Designing a nanobody against bacterial ribosomal protein uL22

The starting design is a 112-residue nanobody modelled against uL22, a protein of the large subunit of the bacterial ribosome. It sits mostly on target loops and the end of a helix, using all three CDRs and part of its framework.

Target sequence: MEVSATAKYVRMSPQRGRAIARELPGLEINQAMATLAFMPNRAAAEIAKVVKSAAANAEHNYALDRDALRIQSVVVNDGPALRRFRAKSRGRVGMYVKRSGHITVTVEDGMT

Starting nanobody: EVQLVESGGGLVQAGGSLRLSCVASGITLRNRQLAWYRQPPGNERDWVATIHKSRTAYADSVKGRFTVSRDNAKNTLYLQMNSLEPEDTATYYCWDLKTRIWGQGTLVTVSS

The predicted pose of the binder on its target:
Amino acid sequence: MEVSATAKYVRMSPQRGRAIARELPGLEINQAMATLAFMPNRAAAEIAKVVKSAAANAEHNYALDRDALRIQSVVVNDGPALRRFRAKSRGRVGMYVKRSGHITVTVEDGMT
Amino acid sequence: EVQLVESGGGLVQAGGSLRLSCVASGITLRNRQLAWYRQPPGNERDWVATIHKSRTAYADSVKGRFTVSRDNAKNTLYLQMNSLEPEDTATYYCWDLKTRIWGQGTLVTVSS
């Protein structure tokens, strides 16, 4: 059985999120959380929150054993981007982009 | 050898009730994650219900009509099925997470 959680409009780099997401399938929940905790970036922290939510959904809504859950997939899609302006040196103004993403984590039990 | 043996299936009229049993040998069912699945004719297996420790969960299509329970003294998993509908026609299987063993199944046919 598969159980999902989604976080939309997360302030993070979707490209970095996808790079992290490739590392997670097949890991047990505790392994995935430990892996993400060692990554000092916003995308890893946000993905960890969604992993925790998916595991909680599985445990509380489907009576699954959290210790038996594994990551089936992590999908990160691009969200809206905001263009922002900041002061640079010598009185100049630079443009930068605030990116967002949508994170979907699917966990599974060992049914197969 | 670990075995799960389902019984209690049969032909029943719509609106009727059946109780399925799954007797285990070679393992003790206490506190295990156990599930009922069903396979309608010509379709894949669908999740019906899960029990883990004292928690239970049900597919939306069976909530309020089906009840999963466990009798630790008899080492038996039960599925009480009430208000049966023709759509409940399937072969019903019990499943144990830890051993990943399926029973052989018991056929339930619900006629209009």

Residues are numbered sequentially along each chain, not by an antibody scheme. In CDR1, Q33 rests against target L64 and hydrogen-bonds to target D109 and the backbone of D65. In CDR2, T50 and R55 meet target A63, H52 meets target D65, and A57 lies against target Y62.

In CDR3, W95, L97 and R100 gather around target G110, with L97 also reaching target A68. The binder's W95, Y37 and W102 touch target M111, while its W47 covers target M1 and Y62.

Every structure and binding outcome here is computed from a model of the interface, not measured. Each mutant is compared with the parent sequence, meaning the best design so far.

1. Q: What does R100L, in the binder's CDR3, do?

A: The predicted effect is negative. Arginine lies against target G110, and leucine is shorter, branched and uncharged. The mutant cannot be placed reliably on the target, so its contacts offer no explanation.

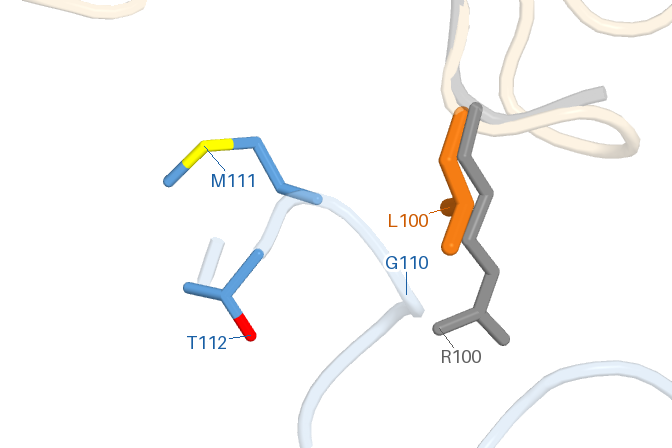
R100L laid onto the parent's pose near target G110, M111 and T112, with the old side chain gray, the new one orange and target residues blue. Throughout, dashed lines are the polar contacts of just the one model drawn; a bond that most other predictions lack is treated as absent in the text.

2. Q: How does R55K, in CDR2, fare?

A: Predicted affinity is lower. The parent's arginine touches target A63, but the lysine mutant has no dependable modelled position. Since both residues are positive, charge alone is probably not what arginine contributes.

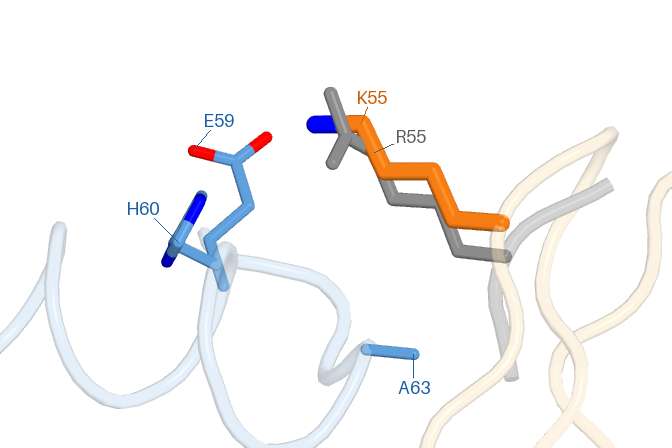
R55K beside target E59, H60 and A63.

3. Q: What happens with R100H in CDR3?

A: It is predicted to impair binding. A compact, mostly neutral ring replaces the long chain that reaches target G110. Where the ring would settle is uncertain.

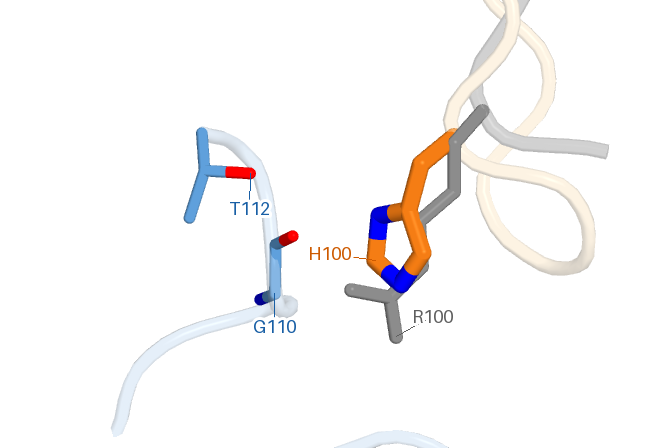
R100H with target G110 and T112.

4. Q: And R100S, at the same position?

A: Here the predicted effect is negative too. Serine may be too short to keep arginine's contact with target G110, though there is no trustworthy pose to confirm it.

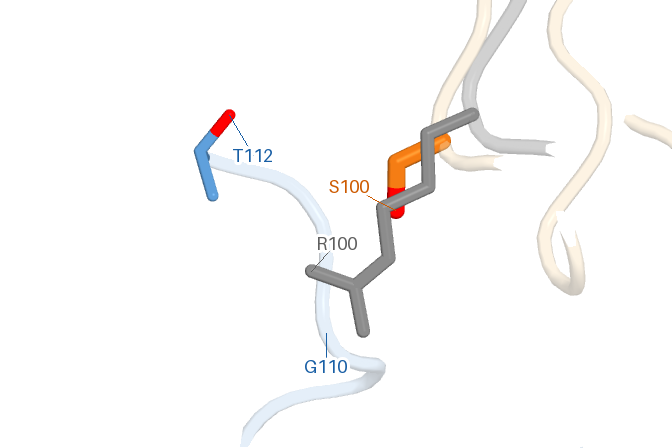
R100S near target G110 and T112.

5. Q: What comes of an aromatic ring in CDR3, L97F?

A: This mutant has lower predicted affinity, so the starting design remains the parent sequence. Leucine fits against target A68 and G110. A rigid, larger ring might crowd that spot, but the modelled complex is too uncertain to show this.

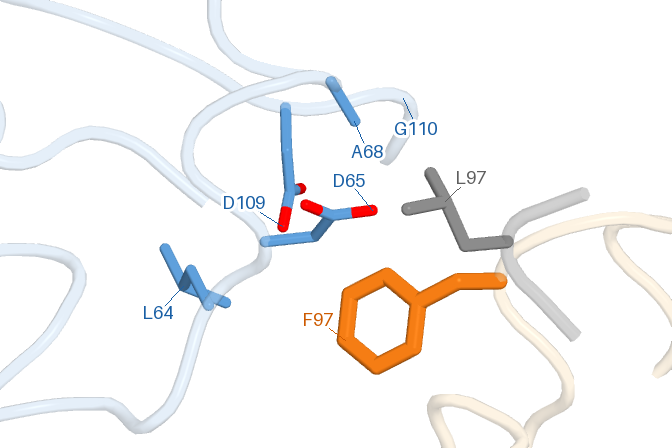
L97F among target L64, D65, A68, D109 and G110.

6. Q: What does T50N change in CDR2?

A: Predicted affinity is far higher, and T50N enters the parent sequence. Threonine simply rests on target A63, whereas asparagine hydrogen-bonds to the backbone of target Y62, at the end of the helix. Helix ends often leave backbone groups without partners, and the longer reach of the amide plausibly lets it satisfy one.

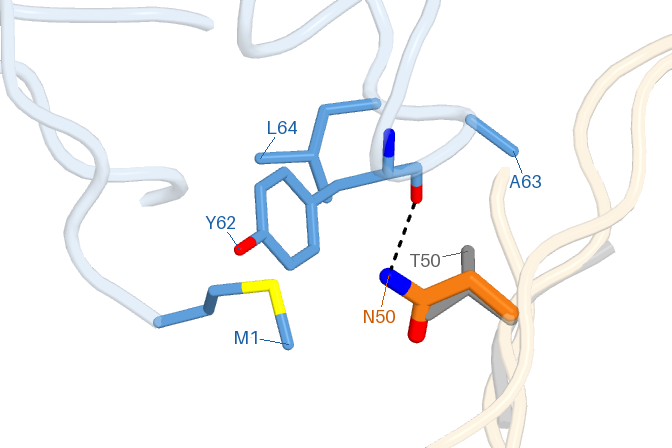
T50N with target M1, Y62, A63 and L64.

7. Q: How does the nearby CDR2 mutation H52M compare?

A: It is predicted to impair binding, so histidine stays. Both side chains lie against target D65, while binder R55 trades its contact with target E59 for a hydrogen bond to the target's L64 backbone. A polar ring may suit an aspartate neighbour better than methionine does, but the contacts give no clear cause.

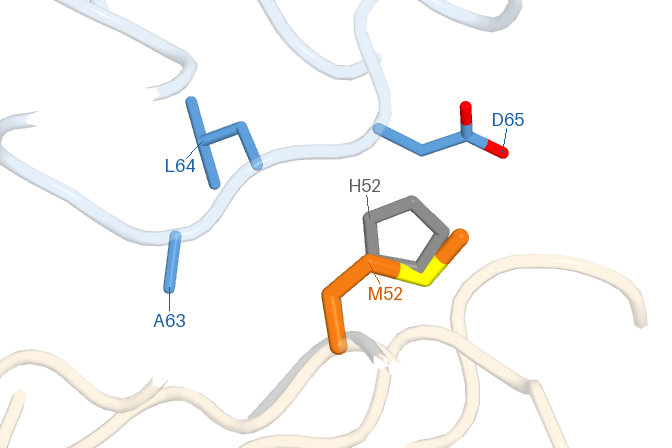
H52M next to target A63, L64 and D65.

8. Q: What follows from Q33G, in CDR1?

A: The predicted effect is positive, and Q33G is carried forward. Glycine only grazes target D65, giving up glutamine's contact with target L64 and its hydrogen bonds to D109 and the D65 backbone. Elsewhere, binder Y37 gains hydrogen bonds to target D109 and the M1 backbone, and binder N50 settles against target A63. Binder R55 loses target E59, and binder R100 loses a bond to the target's G110 backbone. Removing the side chain may give its neighbours room to seat better.

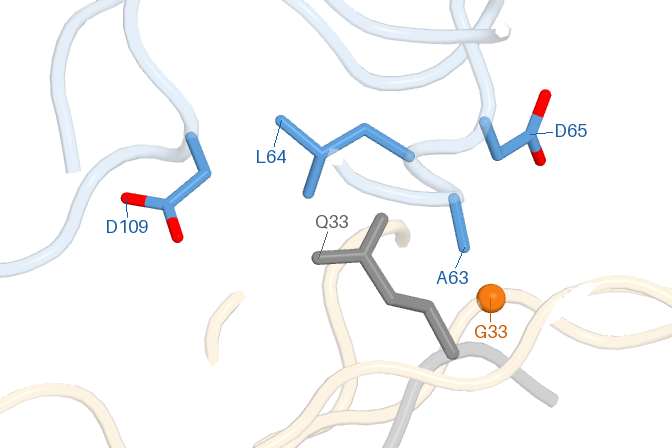
Q33G with target A63, L64, D65 and D109.

9. Q: What about an amide in CDR3, L97Q?

A: The mutation is predicted to improve binding and joins the parent sequence. Leucine at this stage touches target L64 and D109. Glutamine hydrogen-bonds to the backbone of target D65 and A68, and lies against both residues and D109. Binder W95 also reaches target D109, although binder Y37 loses its new hydrogen bonds and binder R100 loses its packing against target R70. The likely benefit is a neutral polar group paired with exposed loop backbone.

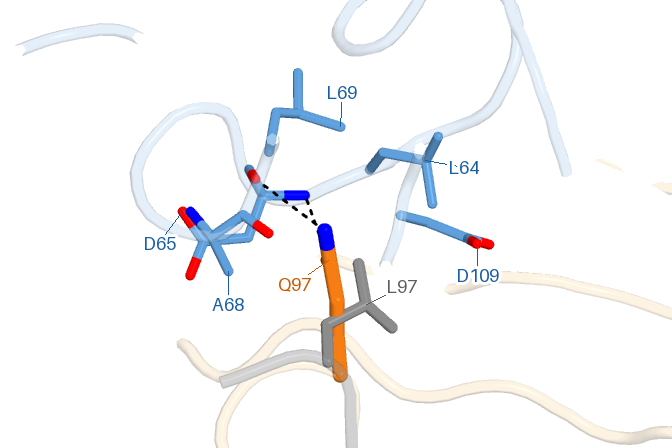
L97Q among target L64, D65, A68, L69 and D109.

10. Q: What is the effect of T56K in CDR2?

A: Predicted affinity is about the same, and the parent keeps threonine. Either residue merely brushes target A63, so the added length and charge apparently find little to act on.

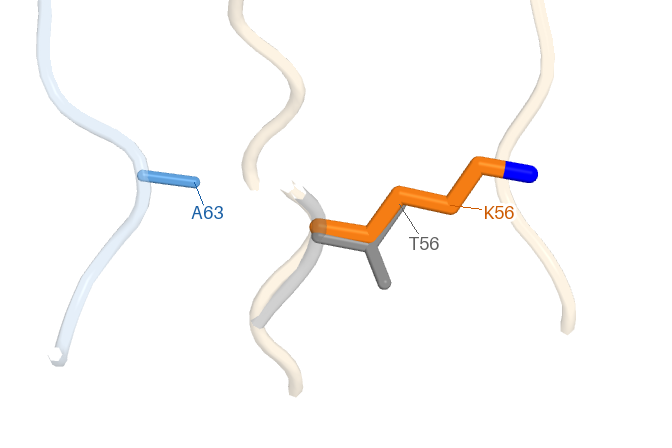
T56K near target A63.

11. Q: How does N50L, also in CDR2, turn out?

A: The predicted effect is strongly negative. Leucine touches target M1, Y62 and L64, but cannot make asparagine's hydrogen bond to the Y62 backbone. Binder Q97 also loses target D109. A new hydrogen bond from binder Y37 to target D109 and a salt bridge from binder R100 to target E108 do not compensate. As the two side chains are broadly similar in shape, the amide seems to be what matters.

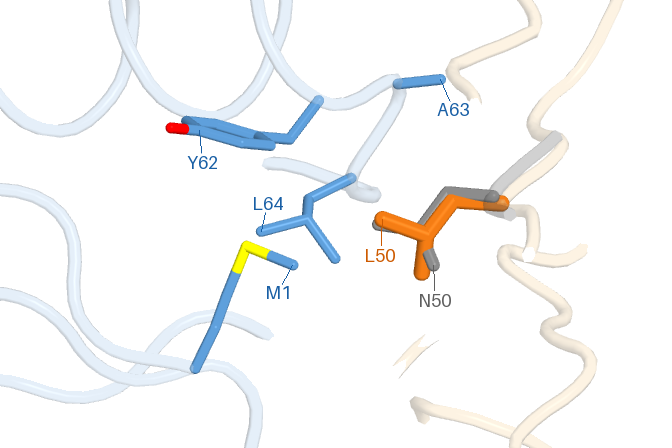
N50L beside target M1, Y62, A63 and L64.

12. Q: What does R100M do in CDR3?

A: Predicted binding is essentially unchanged, so arginine stays. Methionine keeps the contact with target G110 and removes a positive charge close to target R70. That repulsion appears to cost little.

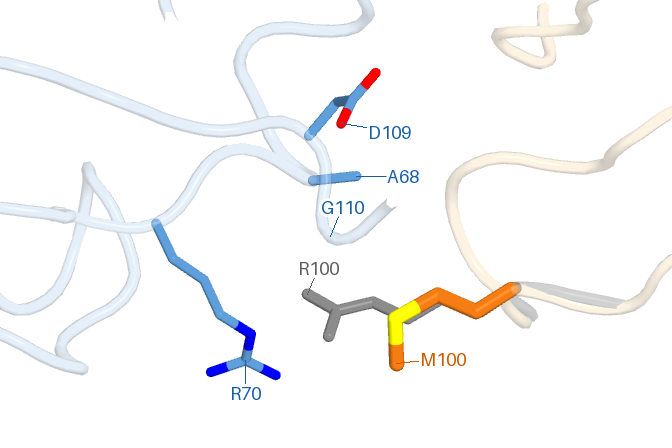
R100M with target A68, R70, D109 and G110.

13. Q: And reversing the charge, with R100E?

A: The predicted effect is neutral, and the mutation is not kept. Glutamate holds on to target G110 and forms a salt bridge with target R70, perhaps too exposed to water to add much. Long side chains of any charge seem acceptable here. The shorter leucine, histidine and serine were tried in an earlier parent, however, so length is only a tentative explanation.

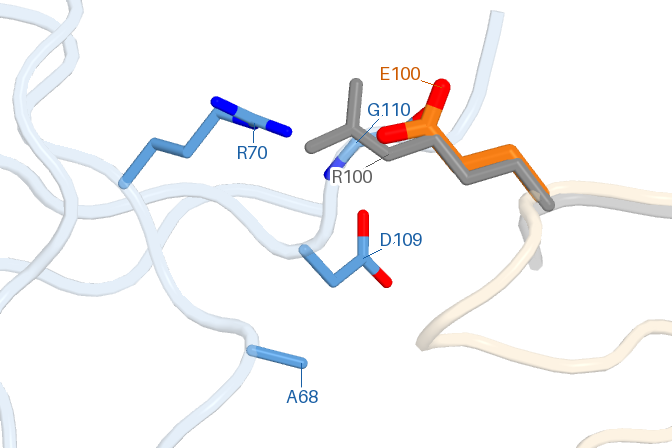
R100E with target A68, R70, D109 and G110.

14. Q: Where does Q97D, in CDR3, leave the design?

A: Predicted affinity is lower. Aspartate still touches target A68, but loses glutamine's backbone hydrogen bonds and brings a negative charge near target D65. Both changes probably hurt. Target D109 meanwhile gains a hydrogen bond from binder Y37 and loses its contact with binder W95.

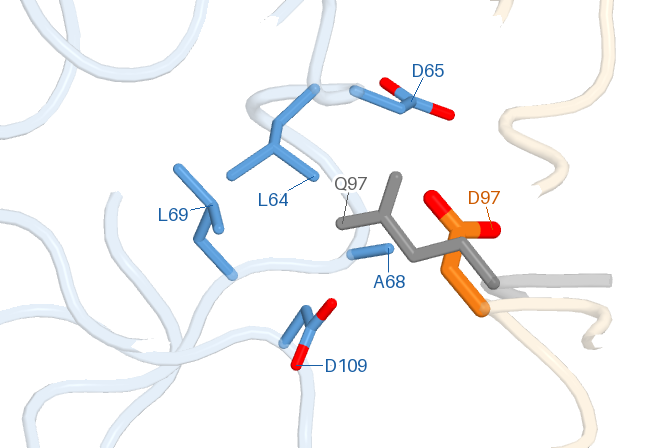
Q97D among target L64, D65, A68, L69 and D109.

15. Q: What happens with N50D in CDR2?

A: It is predicted to impair binding severely. Asparagine bonds to the target's Y62 backbone and rests on A63, while the mutant yields no reliable arrangement. Aspartate has almost the same shape, but its charged side chain cannot donate a hydrogen bond, which suggests that this position needs a neutral donor.

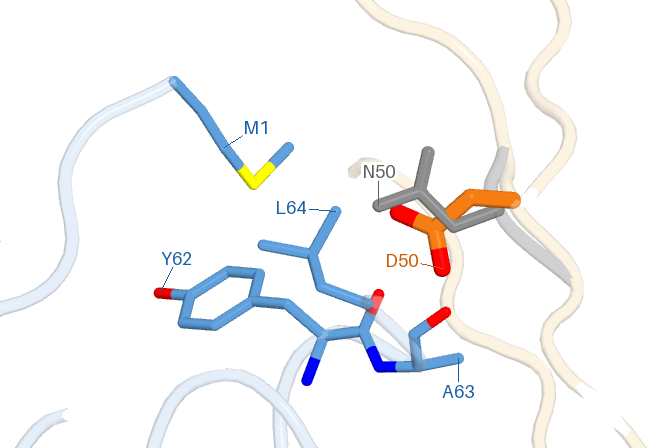
N50D laid onto the parent's pose beside target M1, Y62, A63 and L64.

16. Q: How does a positive charge in CDR3, Q97R, fare?

A: Predicted affinity is far lower. Arginine touches target L64 and forms a salt bridge with target D109, but the backbone bonds to target D65 and A68 disappear. At target G110, binder R100 gains a backbone hydrogen bond and binder W95 loses contact. Fitting the loop backbone appears to matter more than complementing the nearby acids.

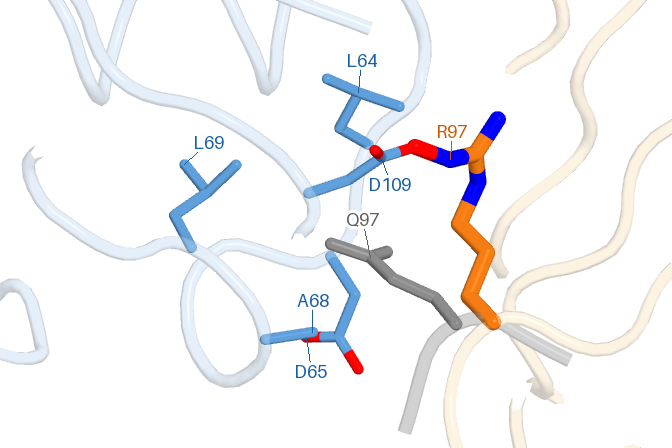
Q97R among target L64, D65, A68, L69 and D109.

17. Q: What does I51V do in CDR2?

A: There is little predicted change, and isoleucine stays. Both residues only skim target A63. Binder Q97 trades its packing against target D65, A68 and D109 for contact with L64 and a bond to the A63 backbone, and binder R100 bonds to the target's D109 backbone. These shifts seem to balance out.

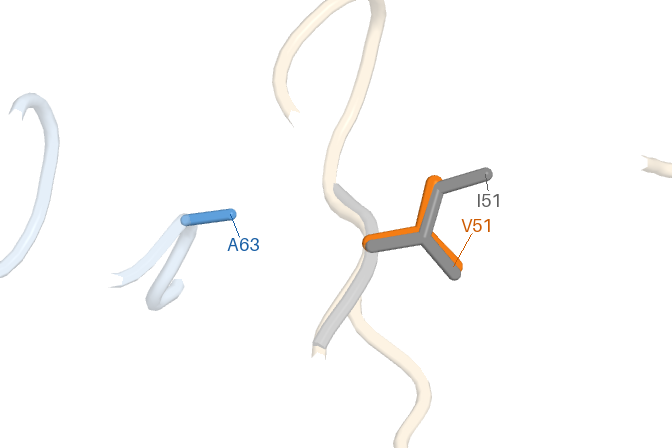
I51V near target A63.

The best design overall carries Q33G, T50N and L97Q. Its predicted affinity is far higher than the starting design's, and its interface is modelled with confidence.

Final nanobody: EVQLVESGGGLVQAGGSLRLSCVASGITLRNRGLAWYRQPPGNERDWVANIHKSRTAYADSVKGRFTVSRDNAKNTLYLQMNSLEPEDTATYYCWDQKTRIWGQGTLVTVSS

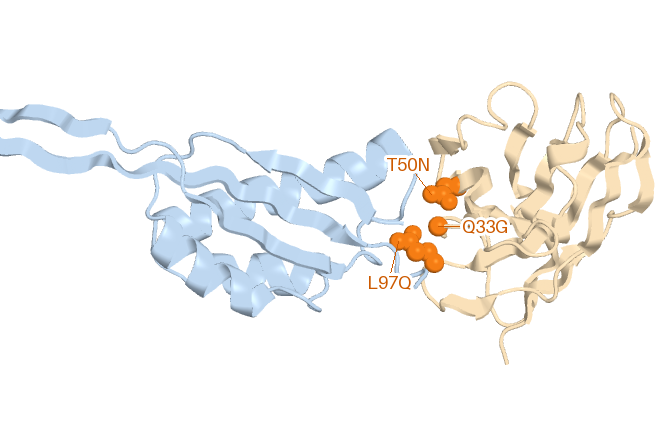
The final complex, with the target pale blue, the binder pale orange and the changes Q33G, T50N and L97Q as orange spheres.

What the predictions favor against this target is neutral amides that hydrogen-bond to its backbone: binder N50 for target Y62, and binder Q97 for target D65 and A68. They also prefer glycine to glutamine at binder position 33, possibly because it leaves room. Binder H52 and R55, which together cover target H60, A63, L64 and D65, each do better than the one replacement tried.

Around these, the binder's aromatic Y37, W95 and W102 meet target M111, and its W47 meets target M1 and Y62, though no mutant tests their importance. Binder positions 51 and 56 tolerate the changes tried, and position 100 seems to accept a long side chain regardless of charge.

The predictions argue against threonine, leucine or aspartate at binder position 50, and against hydrophobic or charged residues at 97. In particular, they do not favor giving up those backbone hydrogen bonds for extra hydrophobic contact or a salt bridge.